# Binding the helices and loops of LolD

The target was LolD from the PVC group of bacteria, the ATP-binding protein of the lipoprotein-releasing system. The site combined a hydrophobic patch, formed by helices and neighbouring strands, with loops and a polar rim.

Target sequence: MTNLTAPSGHPALVVQDLSREFSNGSETLHILQGVGFTANTGEAIAITGPSGCGKSTLLQILGVLDHPTSGTVSLEGEDPFAMDVTQQAQFRNEKIGFIFQDHHLLPQLTVLENVLLPALPHRGISNEVRERALMLLDQVGLTARMDHKPAQLSGGERQRTAVCRALINRPRLLLADEPTGNLDPATAETVGKLLVALALESHSILLCVTHSEAMAQSYPRRCYLKAGQLVENP

Starting binder, an 86-residue minibinder: MNKEELRLIKALMESIVPLDEEKDEAIDEFIEELEEEFDDEDDDEDPSEEFRKVLSKLWSFVKKLAAGSVDEEEARKKFEKYLIIL

All structures and effects on binding described here were computed, and none was measured. Each mutant was built on the best design so far, called the reference, and compared with it.

## Helix 1 beside the target's Ile125 and Glu113

The first mutant changed binder glutamate 5 to phenylalanine, and computed binding went down. Glu5 had lain against the target's Leu120 and Ile125 and hydrogen-bonded to the Ile125 backbone. Phe5 kept only Leu120, and binder Leu8 also lost Ile125. A ring cannot replace that hydrogen bond, which may explain the decline.

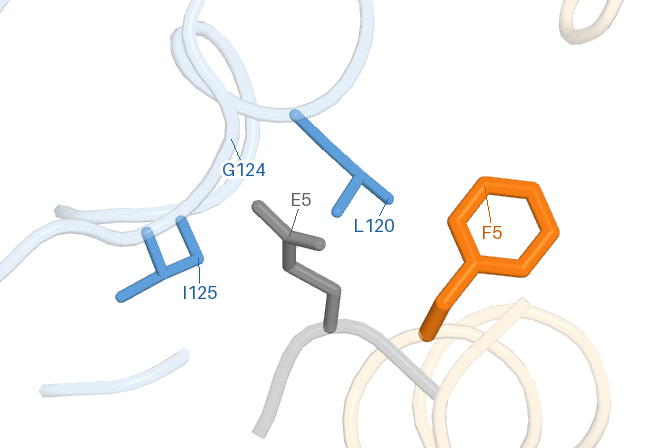
Glutamate 5 to phenylalanine near target Leu120 and Ile125, with the old side chain gray, the new one orange and target residues blue. Each close-up shows one of several predicted models, with close polar atoms joined by dashes; only those that persist from model to model count as bonds in the text.

Changing alanine 11 to histidine improved predicted binding. Ala11 had touched only target Leu109. His11 retained this contact and added a hydrogen bond to target Glu113, suggesting that the longer polar side chain reached an unused partner. This mutant became the reference.

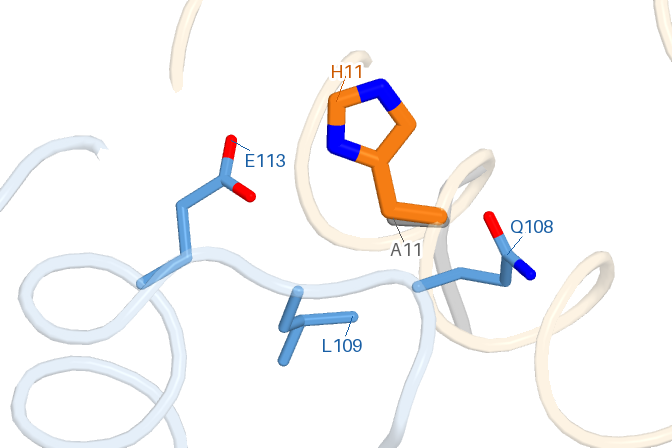
Alanine 11 to histidine, with target Gln108, Leu109 and Glu113.

Glutamate 5 to phenylalanine, repeated on the new reference, scored far below it. No reliable bound arrangement emerged, so the new contacts could not be read. Removing the link to the target's Ile125 backbone was again a plausible cause.

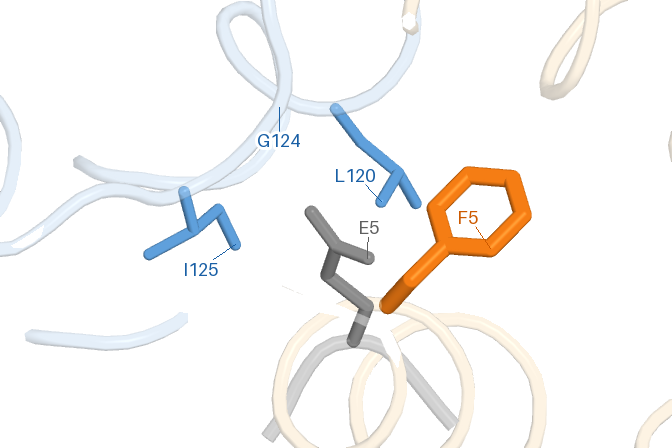
Glutamate 5 to phenylalanine, overlaid on the earlier design's pose beside target Leu120 and Ile125.

## The hydrophobic surface

In binder helix 4, isoleucine 85 to phenylalanine raised computed binding. Both residues contacted target Phe100 and Arg165, but the ring exchanged Leu117 for His104, while neighbouring binder Ile84 gained target Phe98. An aromatic side chain probably fitted well among these rings and the flat end of the arginine. Phe85 was carried forward.

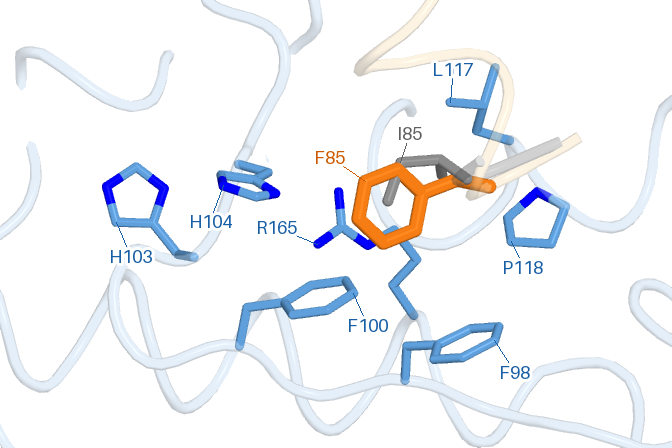
Isoleucine 85 to phenylalanine among target residues including Phe100, His104 and Arg165.

Predicted binding was essentially unchanged by phenylalanine 51 to methionine, in helix 3. Either side chain covered target Leu120 and Pro121, so hydrophobic bulk seemed to matter more here than aromatic character. The reference kept Phe51.

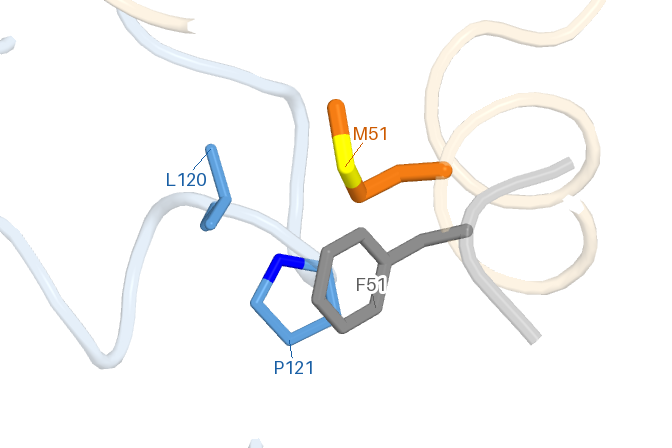
Phenylalanine 51 to methionine, with target Leu120 and Pro121.

Leucine 8 to phenylalanine, in helix 1, was predicted to be harmful. Leu8 had nestled among target Leu109, Glu113, Leu116, Leu117 and Leu120. Phe8 lost Leu109, and the hydrogen bonds from binder Glu5 and His11 disappeared too. The larger ring may have nudged the helix out of position.

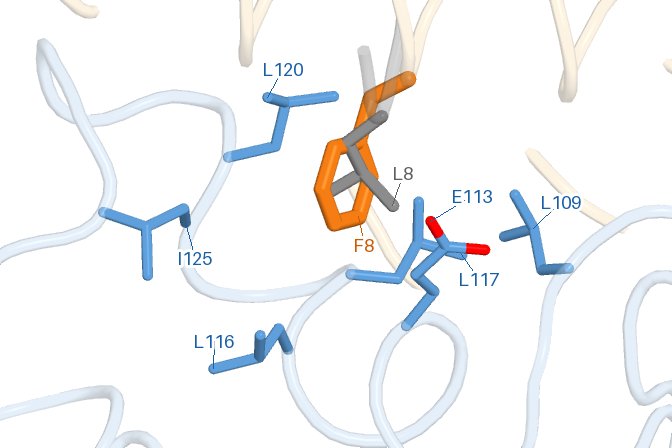
Leucine 8 to phenylalanine beside target Leu109, Glu113, Leu116, Leu117 and Leu120.

With isoleucine 84 to methionine, computed binding held about level. Ile84 had reached target Leu65, Phe98 and Phe100, whereas Met84 met only Phe100. The contacts did not explain why this loss cost so little. Ile84 stayed.

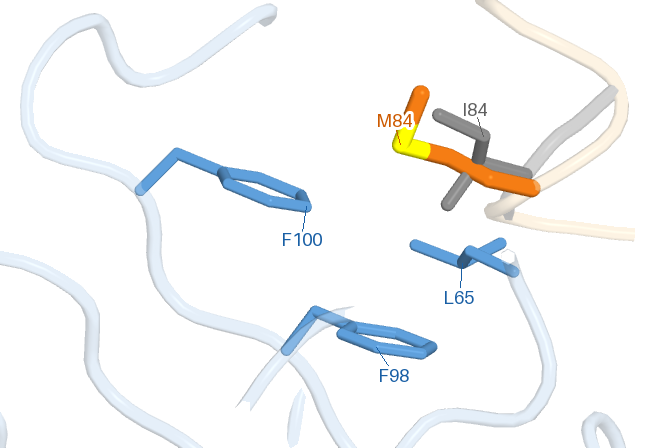
Isoleucine 84 to methionine, with target Leu65, Phe98 and Phe100.

Phenylalanine 85 to glutamine sharply reduced predicted binding. Gln85 kept target Phe100 but gave up His104 and Arg165. Binder Leu86 lost its backbone hydrogen bond to target Asn93, although the Ile84 backbone found one to target Arg92. A polar amide was probably a poor filler for a space that had accepted isoleucine and favored phenylalanine.

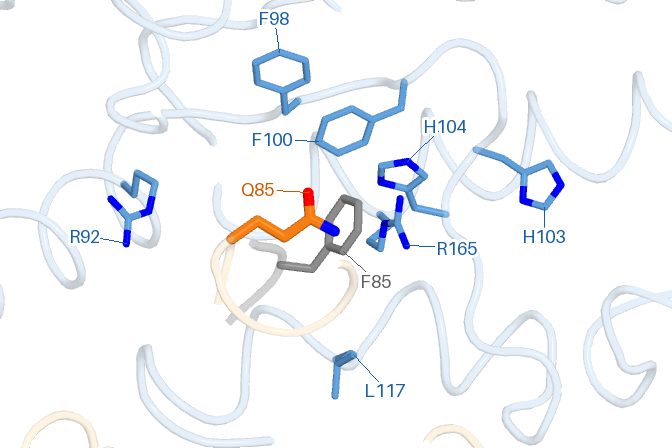
Phenylalanine 85 to glutamine, with target residues including Phe100, His104 and Arg165.

## Contacts with the target's loops

Computed binding fell steeply when serine 15, in helix 1, was changed to methionine. Both touched target Leu106, Pro107 and Gln108, but only serine hydrogen-bonded to the Gln108 backbone. Binder Glu14 also lost target Gln108, and binder Lys81 lost target His104. A small hydroxyl side chain likely allowed a close approach that methionine could not.

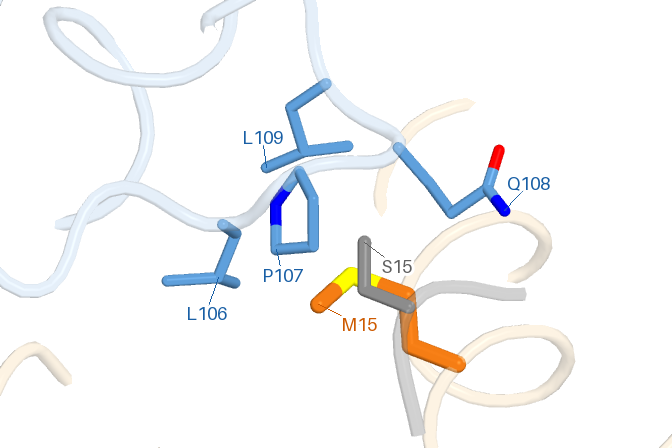
Serine 15 to methionine beside the target loop from Leu106 to Leu109.

A mutant combining glutamate 4 to proline with glutamate 5 to isoleucine scored far below the reference. Its placement on the target was too uncertain to interpret. The new side chains could supply neither Glu4's salt bridge to target Arg130 nor Glu5's hydrogen bond to the target's Ile125 backbone, but their separate effects were unknown.

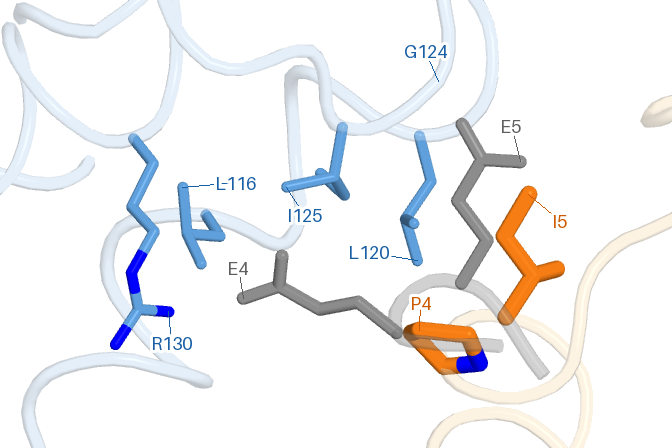
Glutamate 4 to proline and glutamate 5 to isoleucine, with target Leu120, Ile125 and Arg130.

Lysine 81 to glutamine, in helix 4, was predicted to be harmless. Gln81 rested against target His104 as lysine had, and added a hydrogen bond to it. The extra bond brought no clear gain, perhaps because water competes for such polar groups. Lys81 was retained.

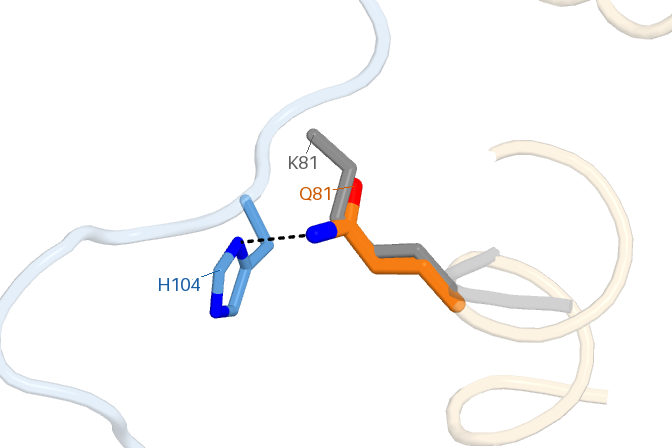
Lysine 81 to glutamine next to target His104.

## Helix 3 and the surrounding interface

Proline 47 to arginine scored above the reference and replaced it. Pro47 had leaned on target Arg123, while Arg47 hydrogen-bonded to the backbone of target Leu120. Binder Ser48 also gained contact with target Gln90. Proline has no hydrogen-bond donor, so supplying one probably helped.

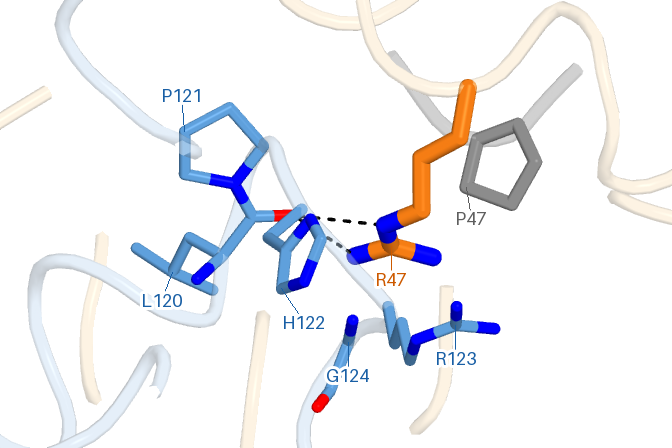
Proline 47 to arginine beside target residues Leu120 to Gly124.

Pairing leucine 8 to phenylalanine with glutamate 14 to valine lowered computed binding. Val14 still touched target Gln108. Phe8 traded target Leu109 and Leu117 for Ile125, which in turn lost its contacts with binder Asn2 and Glu4. This resembled the earlier disturbance by Phe8, though valine's share could not be separated.

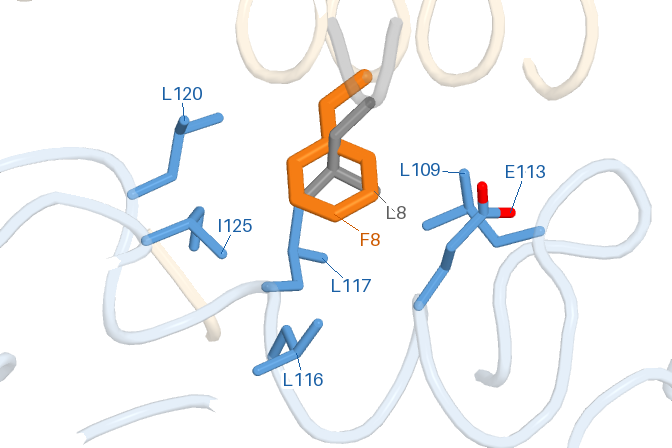
Leucine 8 to phenylalanine, with target residues including Leu109, Leu117 and Ile125.

Serine 48 to histidine together with alanine 66 to leucine was predicted to be helpful, and both entered the reference. Ser48 had touched only target Gln90. His48 also reached Asn93, Glu94 and Pro121, hydrogen-bonding to Glu94 and the Pro121 backbone. Position 66 made no lasting target contact before or after. The contacts pointed toward histidine, but neither substitution was tested alone.

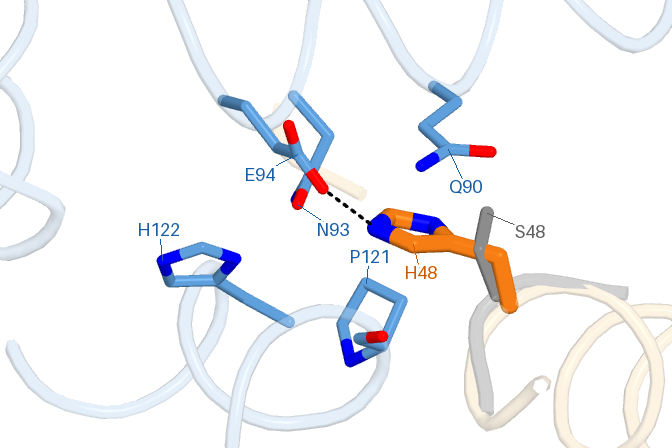
Serine 48 to histidine, with target Gln90, Asn93, Glu94 and Pro121.

Glutamate 80 to arginine, in helix 4, left predicted binding about the same. Neither residue engaged the target consistently, which probably explained the indifference to a reversed charge. The substitution was not kept.

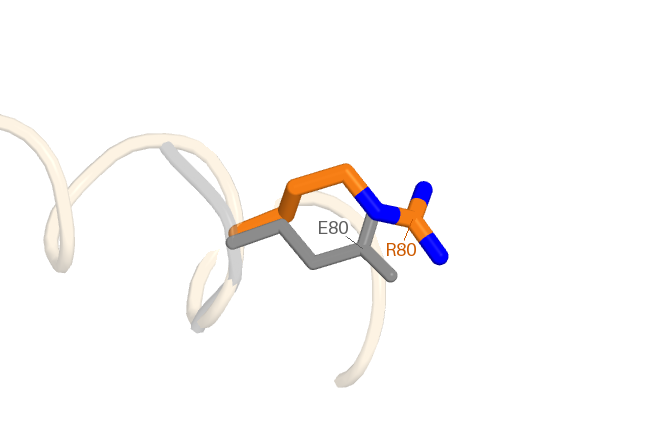
Glutamate 80 to arginine, with no target residue near enough to be drawn.

Glutamate 4 to aspartate combined with arginine 47 to glutamine scored about level with the reference, which remained in place. The shorter Asp4 lost the salt bridge and only grazed target Ile125 and Arg130. Gln47 preserved the hydrogen bond to the target's Leu120 backbone and added contact with His122. Both substitutions may have been tolerated, or their effects may have cancelled.

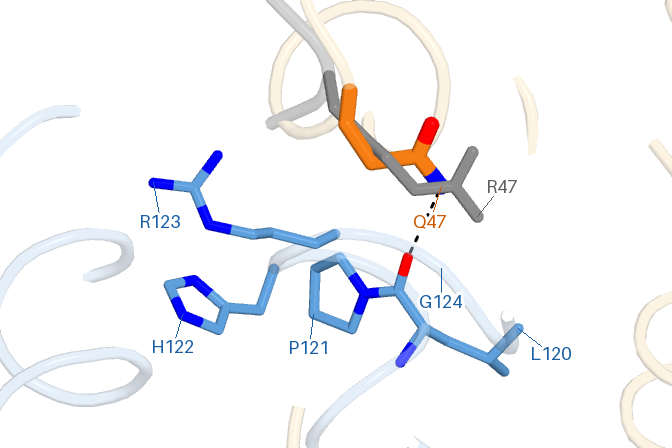
Arginine 47 to glutamine beside target residues Leu120 to Gly124.

## What the target wanted

The best design carried His11, Arg47, His48, Leu66 and Phe85. It scored far above the starting binder, with a confidently predicted interface.

Final sequence: MNKEELRLIKHLMESIVPLDEEKDEAIDEFIEELEEEFDDEDDDEDRHEEFRKVLSKLWSFVKKLLAGSVDEEEARKKFEKYLIFL

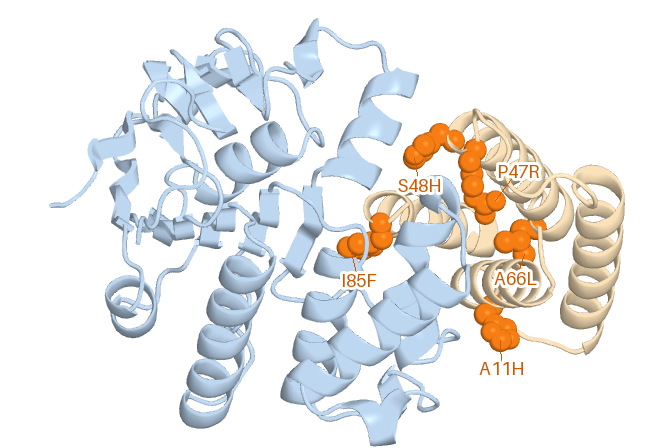
The final complex, with the target pale blue, the binder pale orange and side chains that differ from the start as orange spheres.

The predictions favored hydrophobic side chains of suitable size: leucine at binder position 8 against the target's leucine patch, and phenylalanine at 85 among target Phe100, His104 and Arg165. Binder positions 51 and 84 also accepted methionine.

Around these, the predictions favored polar side chains that reached the target's backbone: Glu5 to Ile125, Ser15 to Gln108, and Arg47, or possibly glutamine, to Leu120. Binder His11 suited target Glu113, and His48 appeared to suit target Glu94, though it was tested only alongside Leu66.

The choices to avoid, by these computations, were hydrophobic replacements for the binder's hydrogen-bonding residues at 5 and 15, a bulky ring at 8, and a polar amide at 85.